Side-chain swaps in a nanobody against a GspE N-terminal domain

The target was the type II secretion system protein GspE N-terminal domain-containing protein from a Deltaproteobacteria bacterium: MPSGAAARDPITPFDFAQFLLDREAIDAAQAAEIRRACEGERVPIGQLLMQSGMLSVRQIMHVLELQADAPTEKFGQLAVRCGYISMRQLEDGLGMQQRTRRHAIEVVSRMGLLRPDQLVELSVAYVALLELTLAT

The starting nanobody, numbered sequentially like the target, was: QVQLQESGGGLVQPGGSLRLSCAASGSVSSIFISGWYRQAPGKQRELVAAIMNIGSTYYADSVKGRFTISRDNAKNTVYLQMNSLKPEDTAVYYCTARVISTSTLYWGQGTQVTVSS

Structure prediction before any mutation:
Amino acid sequence: MPSGAAARDPITPFDFAQFLLDREAIDAAQAAEIRRACEGERVPIGQLLMQSGMLSVRQIMHVLELQADAPTEKFGQLAVRCGYISMRQLEDGLGMQQRTRRHAIEVVSRMGLLRPDQLVELSVAYVALLELTLAT
Amino acid sequence: QVQLQESGGGLVQPGGSLRLSCAASGSVSSIFISGWYRQAPGKQRELVAAIMNIGSTYYADSVKGRFTISRDNAKNTVYLQMNSLKPEDTAVYYCTARVISTSTLYWGQGTQVTVSS
């Protein structure tokens, strides 16, 4: 793979460990350690909504088709526009996703791999990036 | 960038079987969802089957029970096993994939499937 997980320009990284690795804040061994500690850290919003019974696989594919034609549109907003979920259901899914992201950041914090100010800065940047894509 | 390469198409008699493969290469970290579309001459492209990284699947009503989608994550390859083929299945079949690390929906070049007596 040309740059490991770096097939994401301008894209959301695969997980927080990969984001930190791409930013050279950690090395590959540290990334592997974080991933082992964070089993299940990344659950895309479409997957969360599908597992909650709010979207089908067909509906996910349709929203992805629409997003391909409008790449700056967020997955959840398109799903609401299609009438597949309500705004409330989207908010619930985003809340679940946010709690999952906080777990990964807490794990990195406990491992002491980064200075606190560095971790805060990188965490804010990571969350901002996640809001652009389905991978959030 | 990701490249998708389909293979396994061809000419087959009604009732026959084919297995399509879609190999992903390039800047691939992981696939969130993959799909197979088909387009017959003069018709709109339609979604035939899809599979998520967690194993959940979709099949169009016209192929349920005859087609099976599967994935080999180690090879970044998705398969479409097509059994009990009918003339109505004649089309160019395209694979698609969305990787978690990109917002891009990638498409293959297409492989022809022709079901004829």
């Amino acid at each position: 793979m040309p740059s490991g997980a770096a097939a994401r320009d301008p894209i959301t990284p695969f997980d927080f460990a990969q984001f930190l690795l791409d930013r050279e804040a950690i090395d590959a061994a540290q990334a592997a350690e974080i991933r082992r500690a964070c089993e299940g850290e990344r659950v895309p919003i479409g997957q969360l909504l599908m597992q909650s019974g709010m979207l089908s696989v067909r509906q996910i594919m349709h929203v992805l088709e629409l997003q391909a034609d409008a790449p700056t549109e967020k997955f959840g907003q398109l799903a609401v526009r299609c009438g597949y979920i309500s705004m409330r259901q989207l908010e619930d899914g985003l809340g679940m996703q946010q709690r999952t992201r906080r777990h990964a950041i807490e794990v990195v914090s406990r491992m002491g791999l980064l200075r606190p100010d560095q971790l805060v800065e990188l965490s804010v940047a990571y969350v901002a990036l996640l809001e652009l894509t389905l991978a959030t | 960038q990701v490249q998708l390469q389909e293979s396994g198409g061809g000419l087959v008699q009604p009732g026959g079987s084919l297995r399509l493969s879609c190999a992903a290469s390039g800047s691939v970290s992981s696939i969130f969802i993959s799909g197979w579309y088909r387009q017959a001459p003069g018709k709109q492209r339609e979604l035939v089957a899809a599979i998520m990284n967690i194993g959940s699947t979709y099949y169009a009503d016209s192929v349920k029970g005859r087609f099976t989608i599967s994935r080999d994550n180690a090879k970044n390859t998705v398969y479409l096993q097509m059994n009990s083929l009918k003339p109505e299945d004649t089309a160019v079949y395209y694979c698609t994939a969305r990787v978690i690390s990109t917002s891009t929906l990638y498409w293959g070049q297409g492989t022809q499937v022709t079901v004829s007596s």

All structures and changes in binding described here were predicted by computer, and none was measured experimentally.

The first candidate combined S30W in CDR1 with A50I in CDR2 and ranked far below its parent, the starting design. Binder S30 had made no stable contact, whereas A50 had rested against target M61. Branched isoleucine may have crowded that methionine, but no reliable pose emerged to show it.

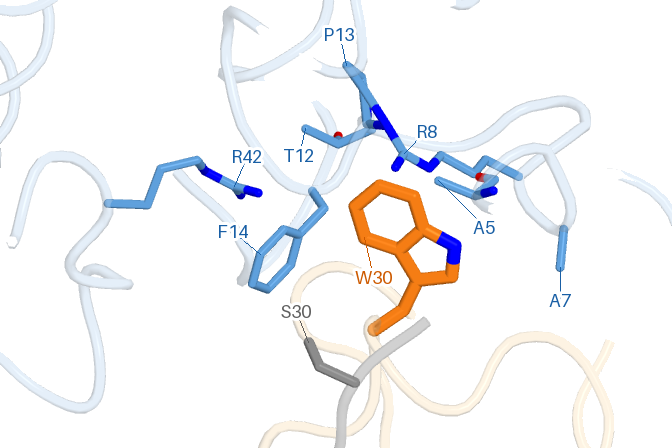
S30W overlaid on the parent's pose near target P13, F14 and R42, with the old side chain gray, the new one orange and target residues blue. Here and below, any dashes link polar atoms that lie close in one sampled model; the discussion ignores those that don't recur across predictions.

Pairing S30W with S56V in CDR2 gave a poorer predicted binder. Binder S56 had lain against target M50, and valine replaced its hydroxyl with greasy bulk. The pose was again uncertain, and the tryptophan shared with the previous candidate could have been responsible.

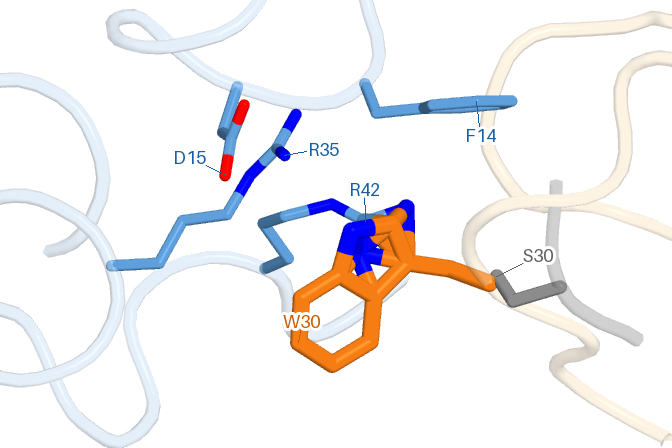
S30W near target F14, D15, R35 and R42.

Y58P in CDR2, with L105V in CDR3, was predicted to be very harmful. Binder Y58 had covered target V57 and R58, and L105 had leaned on target E65. Both swaps shortened a contacting side chain, and proline also removed a backbone NH, though no dependable model showed which mattered.

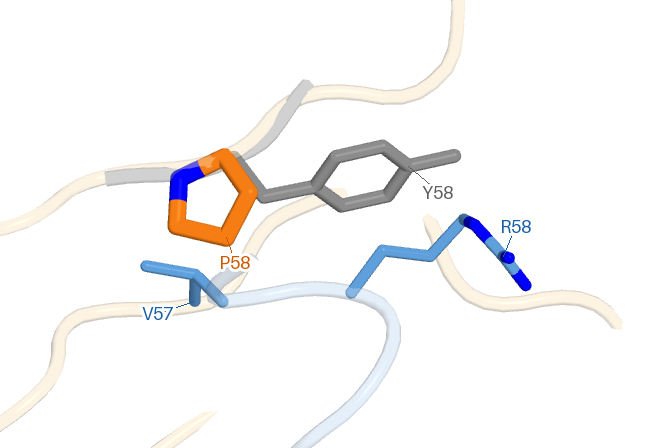
Y58P overlaid on the parent's pose beside target V57 and R58.

The CDR1 swaps S27A and S30T were predicted to be harmless, leaving the ranking about level. Neither position held a lasting contact before or after, so these modest changes apparently fell outside the interface. The starting design remained the parent.

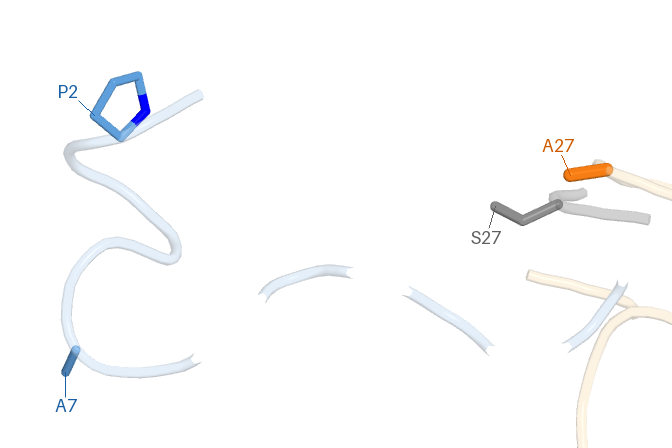
S27A near target P2 and A7.

A candidate carrying F32L and I33F, also in CDR1, scored far below the parent. Binder F32 had nestled against target P44, Q47 and I60, and I33 against M61. Moving the ring one position along may have left a gap at one site and crowded the other, but the complex could not be modelled confidently.

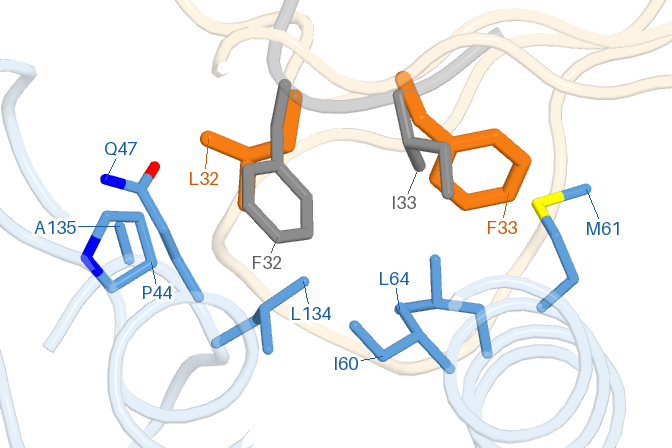
F32L and I33F overlaid on the parent's pose near target P44, Q47, I60 and M61.

With G26R in CDR1 and M52W in CDR2, the nanobody was predicted to bind much more weakly. Binder G26 had no regular partner, but M52 had fitted among target Q47, M50, V57 and I60. A rigid indole plausibly could not follow a surface that suited flexible methionine, although no trustworthy pose confirmed this.

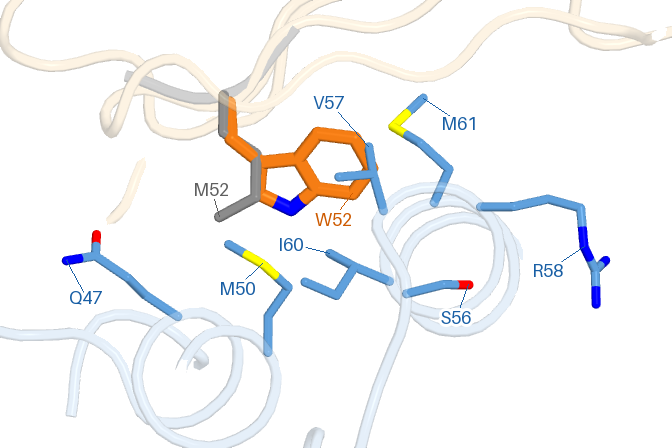
M52W overlaid on the parent's pose among target Q47, M50, V57 and I60.

S29P in CDR1 and S56D in CDR2 together made little predicted difference and were not retained. Binder position 29 stayed clear of the target, while aspartate at 56 lay against target M50 as serine had. This contact seemed to tolerate a small charged side chain.

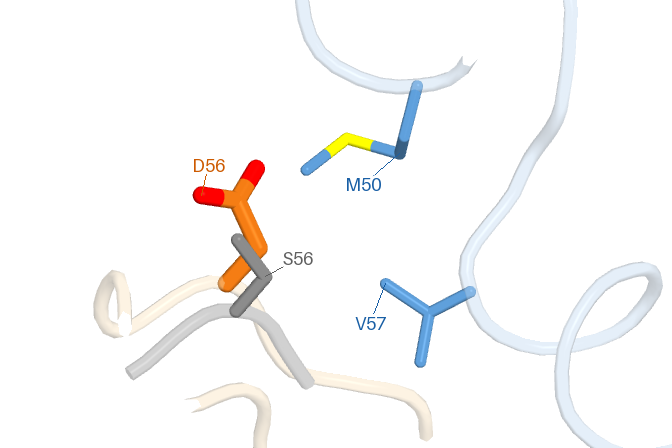
S56D beside target M50 and V57.

Combining G35S in CDR1 with S56G produced a far poorer predicted binder, with no convincing pose. Binder G35 had only grazed target M61, where there may have been little room for a side chain. Glycine at 56 also removed the side chain next to target M50, so either swap could explain the fall.

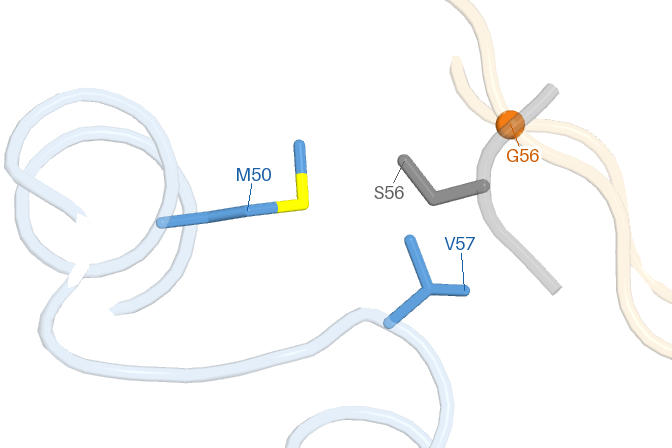
S56G beside target M50 and V57.

The CDR1 pair V28W and G35R ranked far lower than the parent. Binder V28 had lacked a consistent contact, while arginine at 35 introduced a long, charged group close to hydrophobic target M61. Crowding was again a reasonable inference, but the binding mode was unresolved.

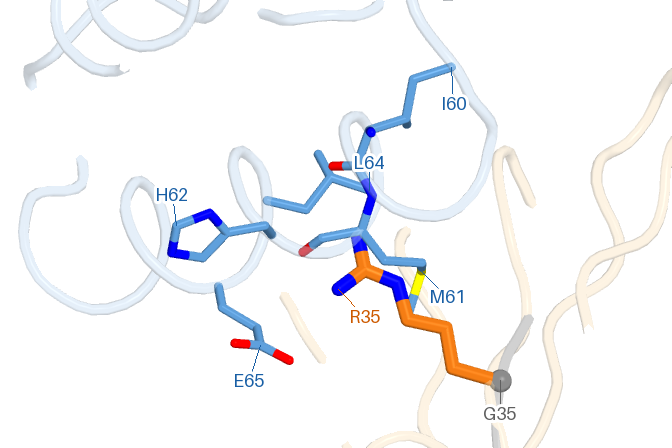
G35R overlaid on the parent's pose near target M61, L64 and E65.

F32Y, together with T96S in CDR3, was predicted to be helpful, and this candidate became the parent. The pose shifted, and binder Y32 kept the contacts with target P44 and I60, reached L64 and hydrogen-bonded to the backbone of Q47. Tyrosine offers both a ring and a polar tip, which probably suited this mixed surface. Binder S96 only brushed target M61, as threonine had, but its contribution was not isolated.

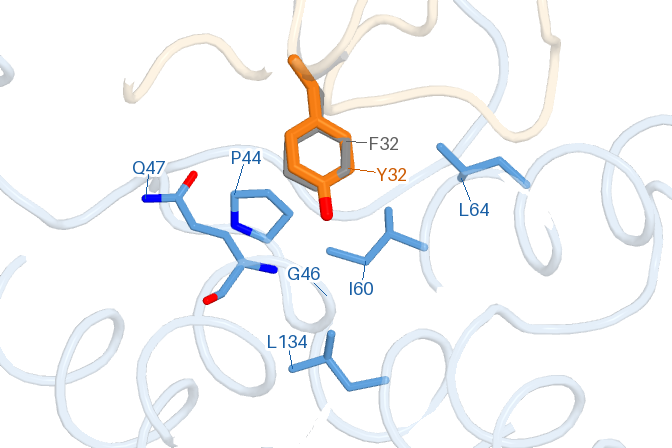
F32Y among target P44, Q47, I60 and L64.

Adding Y58D and the CDR3 swap T102S gave a better predicted binder, which took over as parent. Binder Y58 had touched target V57 and R58 and hydrogen-bonded to the arginine. Aspartate still touched both, but formed a salt bridge with target R58 and a hydrogen bond to its backbone. Binder L47 and the Y59 backbone also engaged that arginine, and binder I100 gained contact with target F14. Charge pairing was the likelier explanation, since the swap at 102 merely lost a faint contact with target D9.

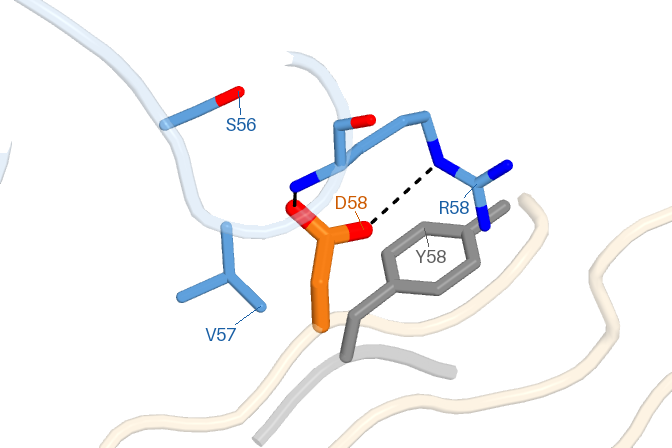
Y58D beside target S56, V57 and R58.

Y32S with the CDR2 swap T57L scored below this new parent. Binder Y32 had sat against target P44, which serine scarcely reached, while position 57 skimmed target V57 before and after. The pose moved, and although the backbone of binder L47 gained a hydrogen bond to target R58, those from binder Y59 to R58 and binder R98 to Q67 disappeared. The missing ring may have helped hold the orientation.

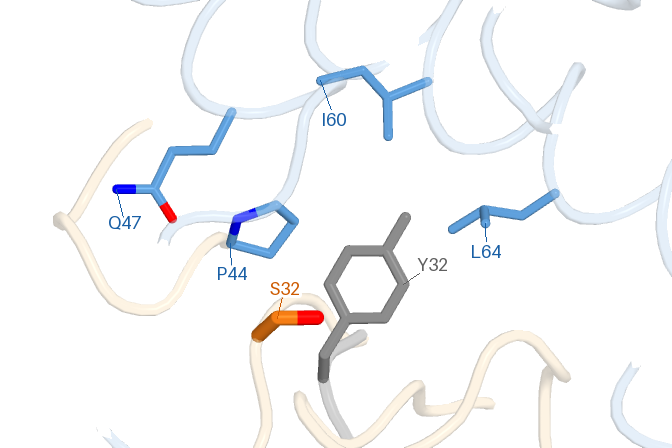
Y32S near target P44, Q47, I60 and L64.

A candidate with I54M in CDR2 and T104S in CDR3 was predicted to bind more weakly. Binder I54 had touched target Q47, M50 and Q51, whereas methionine missed Q47, perhaps fitting less well than the compact, branched isoleucine. Position 104 had no persistent contact in either form, but neighboring binder S103 lost target P71, so both swaps remained suspects.

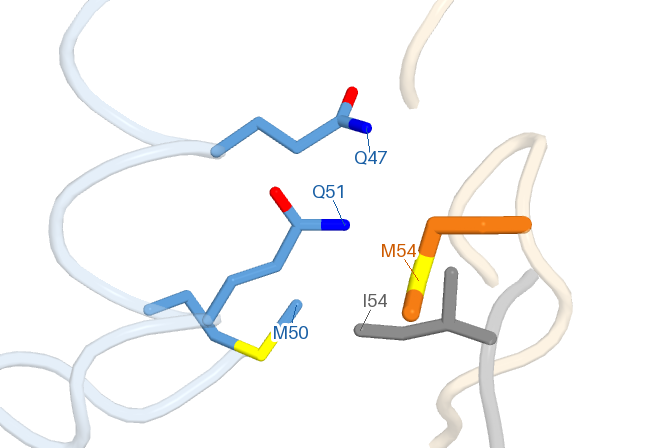
I54M beside target Q47, M50 and Q51.

S29G and M52P were jointly predicted to be harmful. Glycine gave up a marginal contact with target R42. Proline kept target M50 and V57 but, unlike methionine, did not reach Q47 or I60, and binder I54 also lost its contacts. Proline probably both filled less space and altered CDR2, and new interactions, including a salt bridge from binder R45 to target E65, did not compensate.

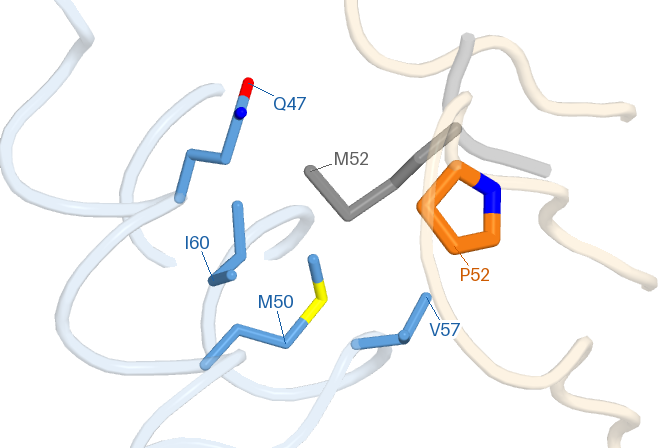
M52P among target Q47, M50, V57 and I60.

Swapping in Y32V and I33W sent the candidate far below the parent, leaving no credible pose. The binder lost the ring beside target P44 and gained a bulky one where I33 had met target M61. This echoed F32L with I33F, though neither pair separated the two effects.

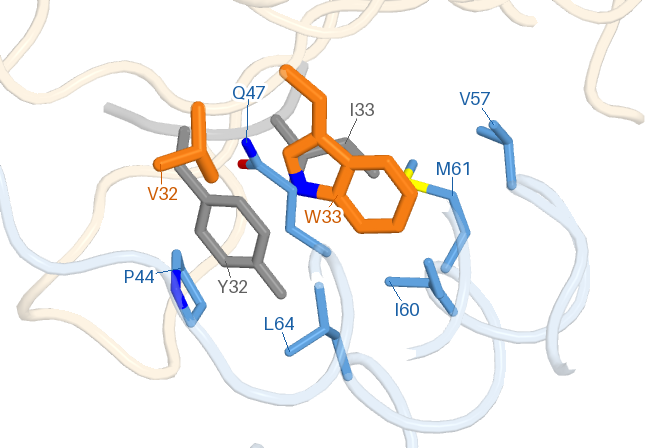
Y32V and I33W near target P44, I60, M61 and L64.

The CDR3 swaps R98F and S103R ranked higher than the parent and were kept. Binder R98 had lain on target L64 and hydrogen-bonded to Q67. Phenylalanine kept only the L64 contact, where a nonpolar ring may have been a better match. Binder R103 lost serine's contact with target P71. As the pose shifted, binder D58 gained a hydrogen bond to the backbone of target V57, while I54 left target M50 and Q51, and I100 left F14. These mixed changes did not clearly explain the gain.

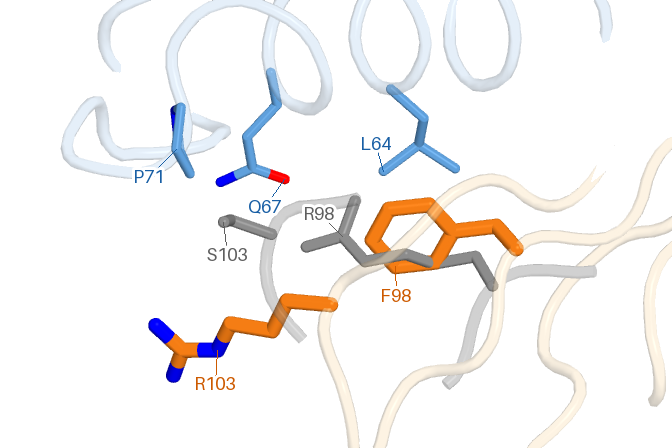
R98F and S103R near target L64, Q67 and P71.

This candidate was the best overall, carrying F32Y, Y58D, T96S, R98F, T102S and S103R. It ranked far above the starting design, with moderate confidence in its predicted interface.

Its sequence was: QVQLQESGGGLVQPGGSLRLSCAASGSVSSIYISGWYRQAPGKQRELVAAIMNIGSTDYADSVKGRFTISRDNAKNTVYLQMNSLKPEDTAVYYCSAFVISSRTLYWGQGTQVTVSS

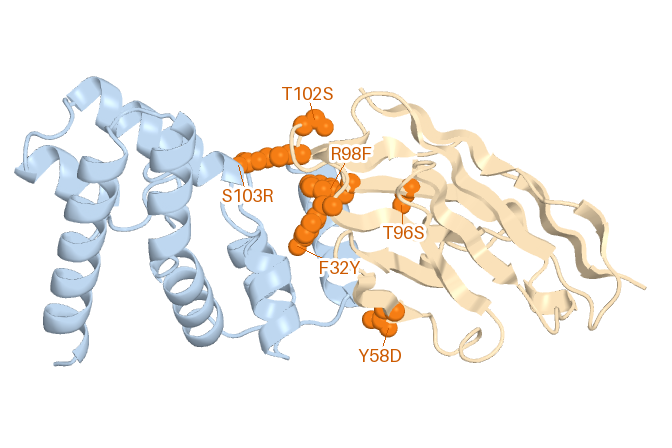
The final complex, with the target pale blue, the binder pale orange and side chains that differ from the start as orange spheres.

The predictions favored nonpolar cover over the target's largely helical site, supported by well-placed polar bonds. On the binder, that meant tyrosine at 32 against target P44, L64 and the Q47 backbone, aspartate at 58 against target R58, and phenylalanine at 98 on target L64. They also favored keeping flexible M52 among target Q47, M50, V57 and I60, branched I54 beside Q47, and a small polar residue at 56 beside M50. Binder I33, Y37 and L47 covered target M61, with Y37 also hydrogen-bonding to target E65.

Because swaps came in pairs, the cautions for single positions were inferences. The predictions argued against losing the ring at binder position 32, adding bulk at 33, 35 or 50 near target M61, placing tryptophan at 30 or 52, and putting proline at 52 or 58.